# Fitting a helical minibinder to FliS

The flagellar secretion chaperone FliS poses a problem of mixed chemistry. Its helices present leucine, isoleucine and alanine alongside polar and charged side chains, so a binder must cover nonpolar surface without stranding groups that need water or a hydrogen-bond partner.

Target sequence: MYGQNAANAYRKVGLETGVIAASPHQLIMMLFDGAKAALTKARVHFEDGRIADRGLALSKAIGIIGGLRDGLDMDAGGELSRNLRDLYDYMGQRLLEANLENDVVKVQEVDTLLDTIASAWRAITPAAGTGAPAAQAGTGVRYE

Starting binder: DDDDDDDDDDRRRRRRRRKWRALILIILDQLEELIERRLERLEDDDDDEPLKKKLRKVLKKIDKMRKAVRR

Computed backbone of the complex, before any changes:
Amino acid sequence: MYGQNAANAYRKVGLETGVIAASPHQLIMMLFDGAKAALTKARVHFEDGRIADRGLALSKAIGIIGGLRDGLDMDAGGELSRNLRDLYDYMGQRLLEANLENDVVKVQEVDTLLDTIASAWRAITPAAGTGAPAAQAGTGVRYE
Amino acid sequence: DDDDDDDDDDRRRRRRRRKWRALILIILDQLEELIERRLERLEDDDDDEPLKKKLRKVLKKIDKMRKAVRR
């Protein structure tokens, strides 16, 4: 529940301002990177016992994963888009369970799966396929 | 006392786990297929060898994940 509000606000900022206007590819990569950063922070707080900070980091990751879910193009998407929507929902639920059960292994499972999906998405999109830092892509690509 | 409730909870957990693994495996197969199609279109283009290497690396990552899910 909390994550959907954050995901909607995040999406609206990207659509409205134009100042954060990266390409759709860049926006999705930012969401993947943000979710992974939040999961890393959550894992640290599993170790140091800071339960409140753990919950905040997990809620952020859940919200960003919700943004990935809501950003899927269901009109153009086939089976993969529907399957990814269901998988993102599952990931959010898994993170809730990890927090309730004090089980960092579930967080690690979501992180690894998210990384695999992000790597594949980079590989199949037209703007991706370098693995180069964004700075290299930015210098080699036209700016208006 | 609550043996029937415990058995039902265990069955629900096992069912969810099986559905879960199946969904992940289906998605991994779909992503693999898309990447293989991209590699096939690049087959005649020697200038794209660095891209081909990256795509093959992602296929290996997918295979590793598939094995972990089946374990």

All structures and outcomes here are computed predictions, untested by experiment. The binder has two helices and 71 residues; every residue named with a higher number belongs to the target. Each variant is built on, and compared with, the current lead, initially the starting binder.

## 1. Ile24Asp/Leu31Val

Ile24Asp/Leu31Val seems to diminish predicted affinity. In the lead's first helix, Ile24 rests on target Leu113 and Leu31 on Ala120. The variant has no reliable pose, so its contacts are unknown. A carboxylate facing leucine and a shorter reach toward alanine are both plausible costs.

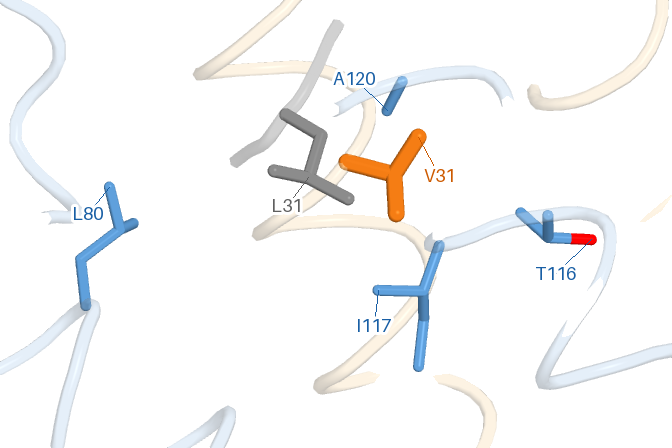
Leu31Val near target Leu80, Thr116, Ile117 and Ala120, with the old side chain gray, the new one orange and target residues blue. Throughout, dashed lines are the polar contacts of just the one model drawn; the text follows the consensus of the predictions, so the two can differ.

## 2. Ile27Ser

Following Ile27Ser, the complex shows impaired predicted binding. Ile27 lies against target Leu80, Asn83, Leu84 and Leu87, and with serine the model cannot place the binder with confidence. Serine probably offers too little carbon surface for this leucine-rich patch.

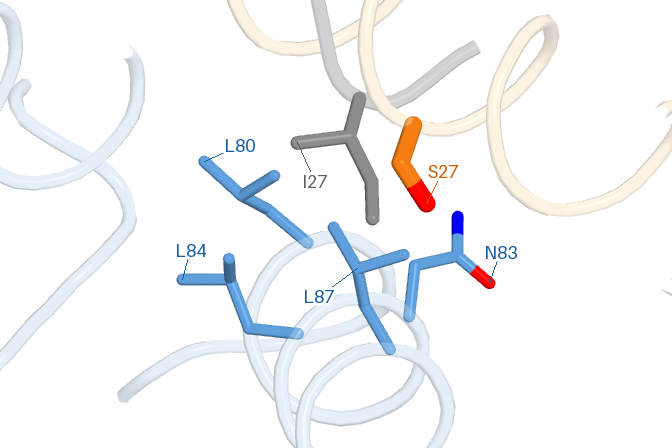
Ile27Ser beside target Leu80, Asn83, Leu84 and Leu87.

## 3. Ile24Phe/Ile27Leu/Ile62Met

Ile24Phe/Ile27Leu/Ile62Met is modelled as likely looser than the current lead, and its pose is uncertain. Ile24 and Ile27 face target leucines, while Ile62, in the second helix, only grazes Thr116. All the replacements are nonpolar, which suggests that shape matters as well as hydrophobicity.

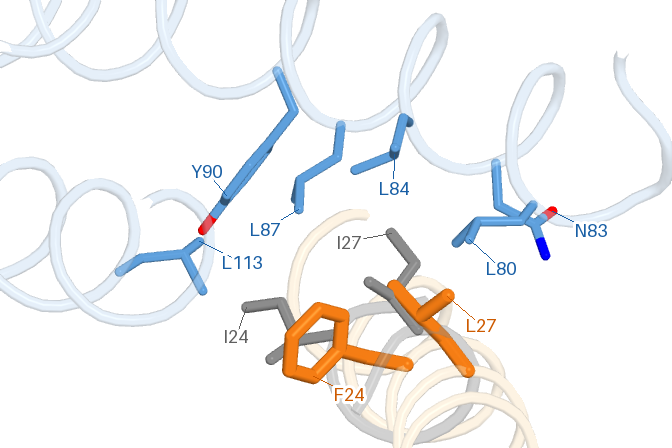
Ile27Leu and Ile24Phe, laid onto the earlier design's pose, near target Leu80, Asn83, Leu84, Leu87, Tyr90 and Leu113.

## 4. Gln30Asn/Leu34Lys/Lys61Arg

The Gln30Asn/Leu34Lys/Lys61Arg substitutions reduce predicted affinity, leaving no dependable pose. In the lead, Gln30 touches target Leu80 and hydrogen-bonds to Asn83, and Leu34 covers Ile124. Lys61 lies on Thr116, forms a salt bridge with Asp115 and hydrogen-bonds to Ser119. Altered reach could disturb either polar link, and Lys34 would bring charge to a nonpolar contact.

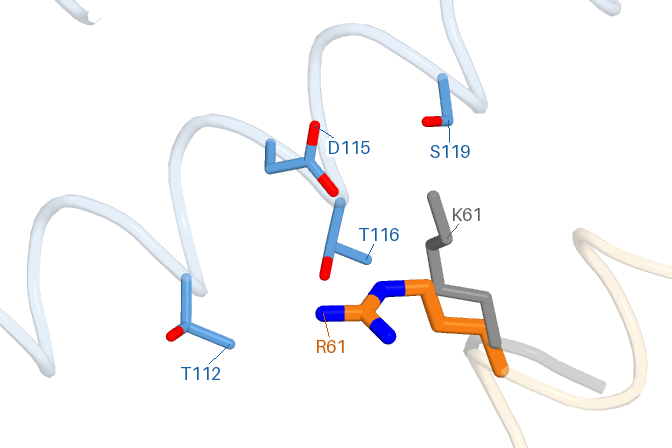
Lys61Arg, laid onto the earlier design's pose, near target Thr112, Asp115, Thr116 and Ser119.

## 5. Gln30Asp/Leu34Gln

With Gln30Asp/Leu34Gln, the binder's modelled hold is looser and its placement unresolved. Aspartate may be too short to keep glutamine's hydrogen bond to target Asn83, and it puts negative charge near Glu79. Gln34 would offer Ile124 an amide in place of hydrocarbon. Either could be responsible.

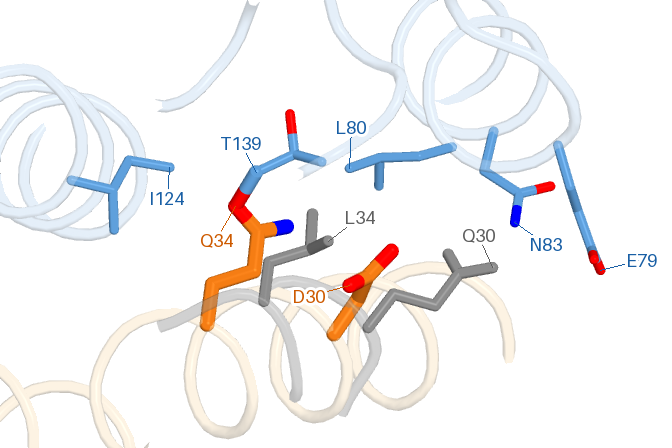
Leu34Gln and Gln30Asp near target Glu79, Leu80, Asn83, Ile124 and Thr139.

## 6. Gln30Tyr/Lys54Leu/Lys61Thr

Gln30Tyr/Lys54Leu/Lys61Thr appears to lower computed affinity, and no trustworthy pose emerges. Lys54 has no steady target contact in the lead. Threonine at 61 cannot form a salt bridge with target Asp115, and tyrosine at 30 replaces the amide that meets Asn83, so lost polar pairing is a possible cause.

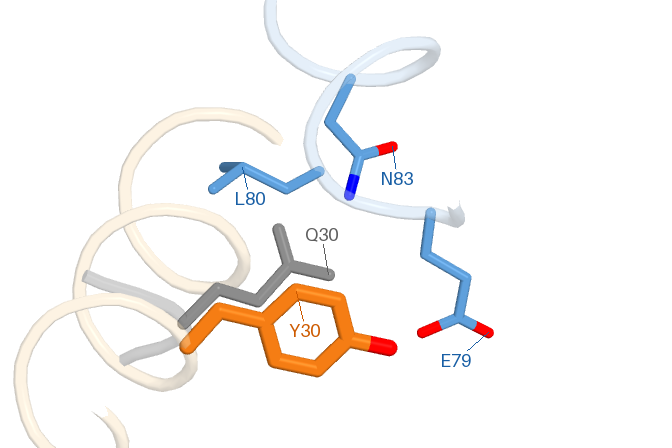
Gln30Tyr, laid onto the earlier design's pose, near target Glu79, Leu80 and Asn83.

## 7. Leu28Ile

After Leu28Ile, predicted binding is impaired and the pose is in doubt. Leu28 merely brushes target Thr116, so the contacts do not explain the result. Branching nearer the backbone might disturb the binder's own helix packing.

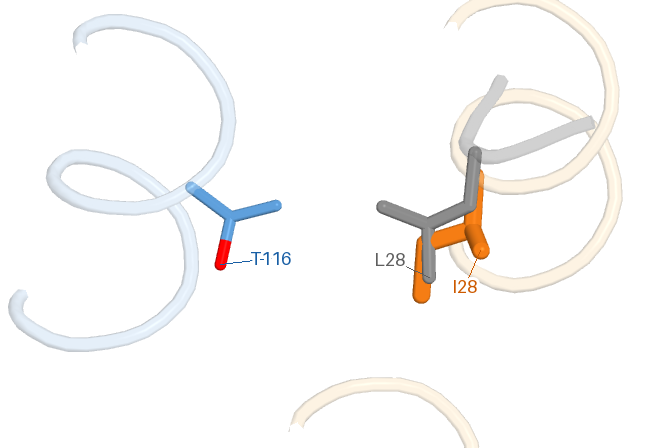
Leu28Ile beside target Thr116.

## 8. Leu28Ala/Leu34Phe

Leu28Ala/Leu34Phe is predicted to bind more loosely than the current lead, without a settled pose. Alanine removes bulk from a position at the fringe of target Thr116, while phenylalanine puts a rigid ring where leucine meets Ile124. Their separate effects are unknown.

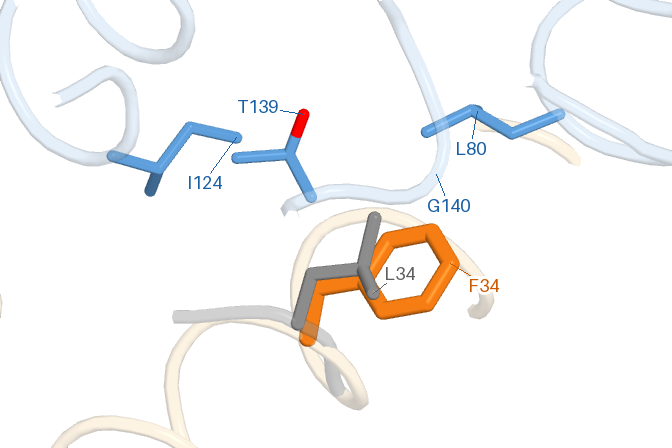
Leu34Phe near target Leu80, Ile124, Thr139 and Gly140.

## 9. Leu55Phe/Val58His

The Leu55Phe/Val58His substitutions reduce computed affinity, and the binder cannot be placed reliably. In the second helix, Leu55 meets target Ala123, and Val58 meets Ser119 and Ala120. Such small target residues let a helix approach closely, and rings may hold it away.

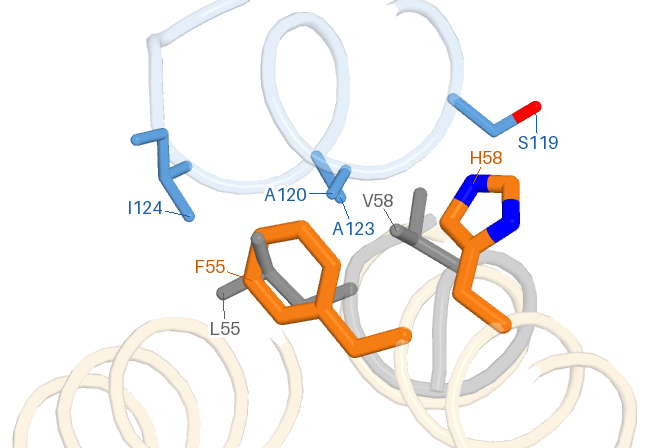
Val58His and Leu55Phe near target Ser119, Ala120, Ala123 and Ile124.

## 10. Ile27Thr/Lys53Ala/Met65Thr

With Ile27Thr/Lys53Ala/Met65Thr, the predicted hold is tighter, and this variant becomes the current lead. Thr27 keeps target Leu84 and Leu87 but gives up Leu80 and Asn83; unlike serine, it retains a methyl group and isoleucine's β-branching. Position 65 trades packing on Thr112 and Leu113 for a hydrogen bond to Thr116. Position 53 makes no steady contact either way. The new bond may help, but no substitution is isolated.

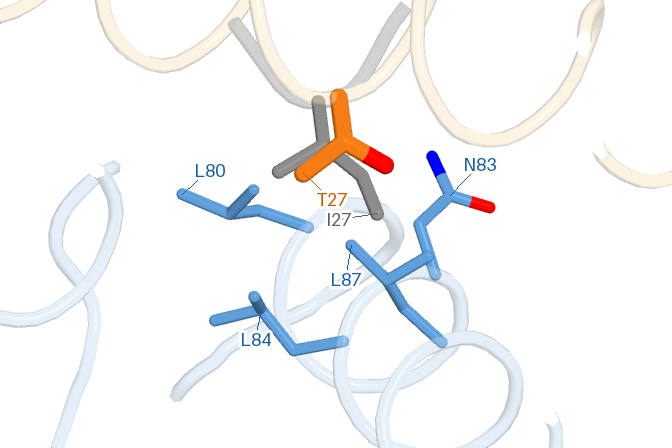
Ile27Thr beside target Leu80, Asn83, Leu84 and Leu87.

## 11. Leu23Phe

Leu23Phe seems to weaken predicted affinity and is not kept. Like leucine, the ring touches target Asn83, Asp86 and Leu87. Elsewhere Thr65 gains Thr112, but Thr27 loses Leu84, Leu31 loses Ala120, and Arg38 loses its hydrogen bond to the Ala123 backbone. The extra bulk probably shifts the first helix.

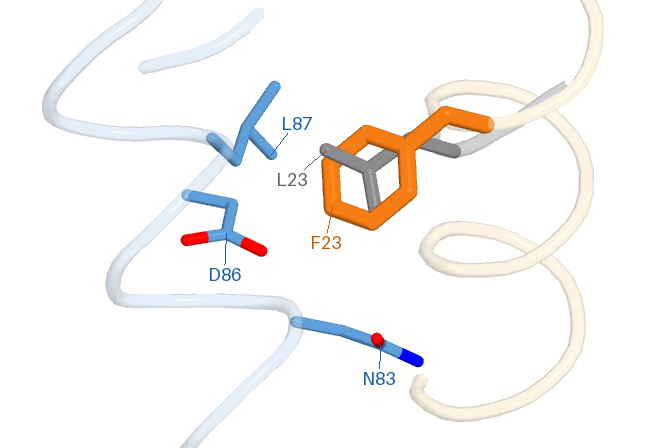
Leu23Phe beside target Asn83, Asp86 and Leu87.

## 12. Thr27Val

Following Thr27Val, the complex shows improved predicted binding, and valine is carried forward. Contact with target Leu87 persists, while Asn83 replaces Leu84. Valine has nearly threonine's shape, with a methyl in place of the hydroxyl, so the gain plausibly comes from no longer drawing a polar group out of water into a leucine-rich patch.

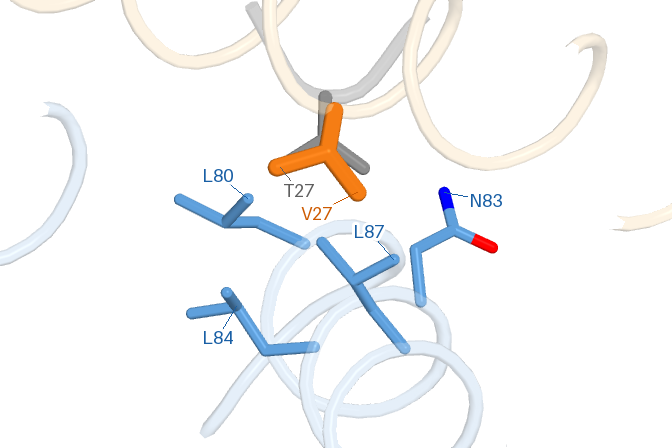
Thr27Val beside target Leu80, Asn83, Leu84 and Leu87.

## 13. Ile35Val/Lys54Gln

Ile35Val/Lys54Gln is modelled as likely tighter than the current lead, which it replaces. Ile35 touches target Ala120 and Ile124, whereas Val35 keeps only Ile124. Gln54 just reaches Arg122, where lysine had no steady contact. Easier packing or less repulsion from the arginine could contribute, though the contacts do not decide the matter.

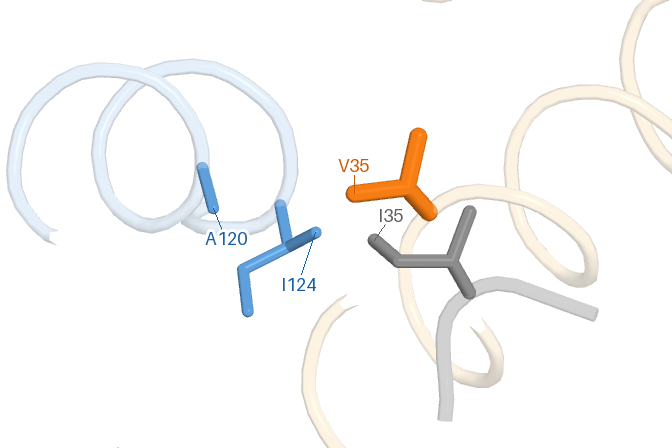
Ile35Val near target Ala120 and Ile124.

## 14. Trp20Asp/Leu55Ile/Ala68Met

The Trp20Asp/Leu55Ile/Ala68Met substitutions enhance predicted affinity and are all retained. Trp20 spreads over target Leu87, Tyr90, Met91, Arg94 and Leu113; Asp20 touches only Tyr90. Met68 reaches Thr112, where alanine had no steady contact. Ile55 draws back from Ala123, which Val35 and Val58 now meet. Removing the large ring may let the helices seat differently, but the credit cannot be apportioned.

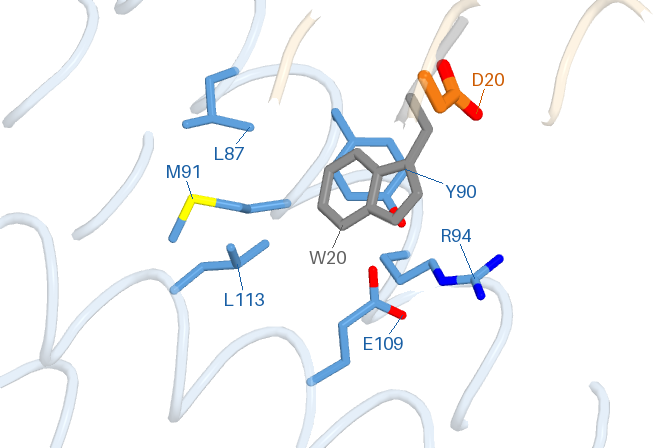
Trp20Asp near target Leu87, Tyr90, Met91, Arg94, Glu109 and Leu113.

## 15. Leu31Phe

With Leu31Phe, the modelled hold is neither tighter nor looser, and leucine stays. The ring keeps target Leu80, Ile117 and Ala120 and adds Leu84 and Ile124, while Lys61 and Thr65 gain packing on Thr116. There appears to be room for a ring here, but wider contact brings no predicted benefit.

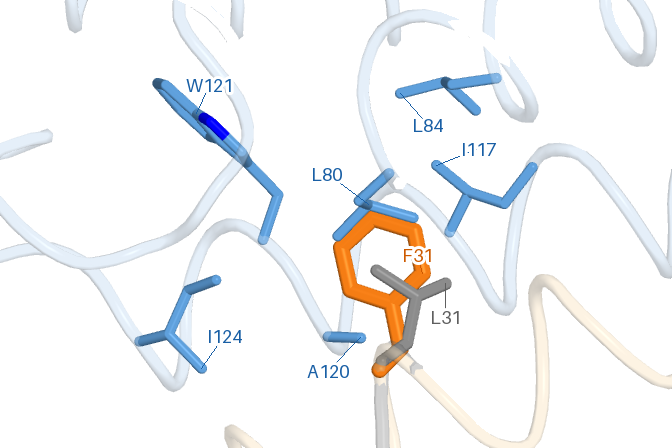
Leu31Phe among target Leu80, Leu84, Ile117, Ala120, Trp121 and Ile124.

## 16. Asp1Asn/Glu49Pro/Ile55Leu

Asp1Asn/Glu49Pro/Ile55Leu seems to leave predicted affinity intact, and the lead stands. Positions 1, in a loop, and 49, in the second helix, make no steady target contact before or after. Leu55 meets target Ala123 more fully than isoleucine does, and Gln54 joins it, but Val35 and Val58 lose that residue.

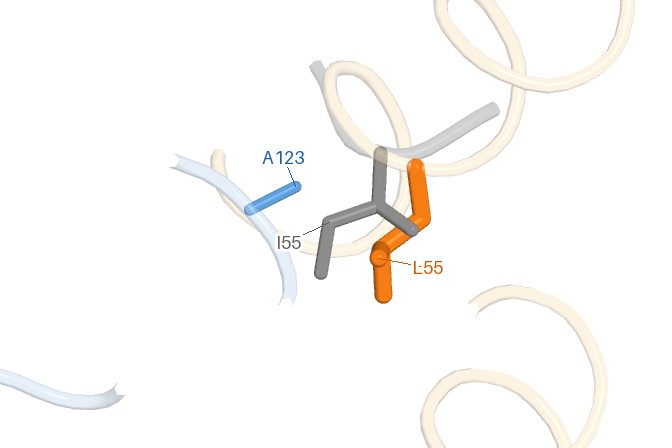
Ile55Leu beside target Ala123.

## 17. Ile55Leu

Following Ile55Leu alone, predicted binding is essentially unchanged, and isoleucine stays. Leu55 and Gln54 again take over target Ala123 from Val35 and Val58, and Val35 also loses Ala120. The gains and losses appear to balance, suggesting that position 55 is not the main source of the improvement in variant 14.

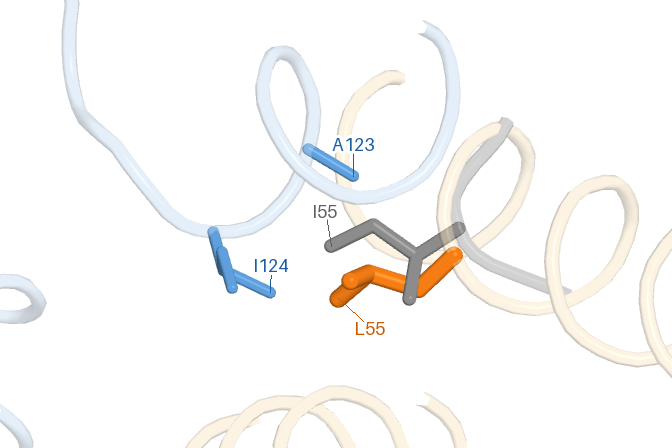
Ile55Leu near target Ala123 and Ile124.

## What FliS asks of a binder

The best design overall is variant 14, which differs from the start by Trp20Asp/Ile27Val/Ile35Val/Lys53Ala/Lys54Gln/Leu55Ile/Met65Thr/Ala68Met. It is predicted to bind far better than the starting binder, with a confidently modelled interface.

Final binder: DDDDDDDDDDRRRRRRRRKDRALILIVLDQLEELVERRLERLEDDDDDEPLKAQIRKVLKKIDKTRKMVRR

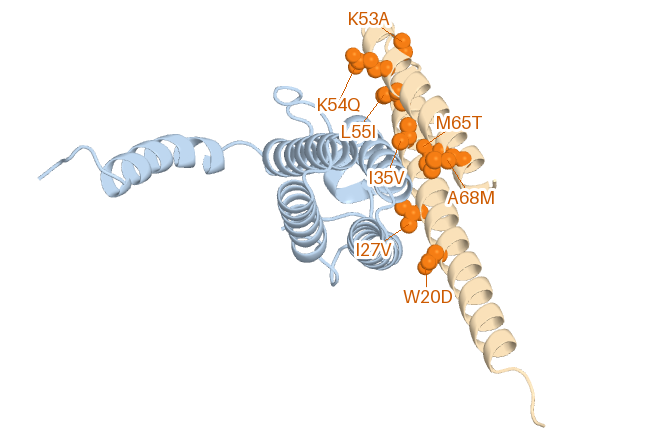
The whole final complex, with the target pale blue, the binder pale orange and side chains that differ from the start as orange spheres.

The predictions favor an aliphatic stripe along the binder's first helix. Leu23, Ile24 and Val27 cover the region of target Asn83, Leu87, Tyr90 and Leu113, and Leu31, Leu34 and Val35 continue over Leu80, Ile117, Ala120 and Ile124. Position 27 appears to suit a compact, β-branched, nonpolar side chain. On the second helix, Val58 lies against Ser119, Ala120 and Ala123, and Met68 reaches Thr112.

The favored design also pairs its polar groups: binder Gln30 with target Asn83, Arg38 with the Ala123 backbone, Lys61 with Asp115 and Ser119, and Thr65 with Thr116. None of these positions is varied alone, so their individual worth is uncertain.

The models disfavor serine at binder position 27, phenylalanine at 23 and isoleucine at 28. Combinations that put polar groups at 24 or 34, or rings at 24, 30, 34, 55 or 58, also fare poorly. Position 31 accepts leucine or phenylalanine, 55 accepts leucine or isoleucine, and 20 does not need tryptophan. On this surface, the predictions favor side chains that fit over those that simply touch more of the target.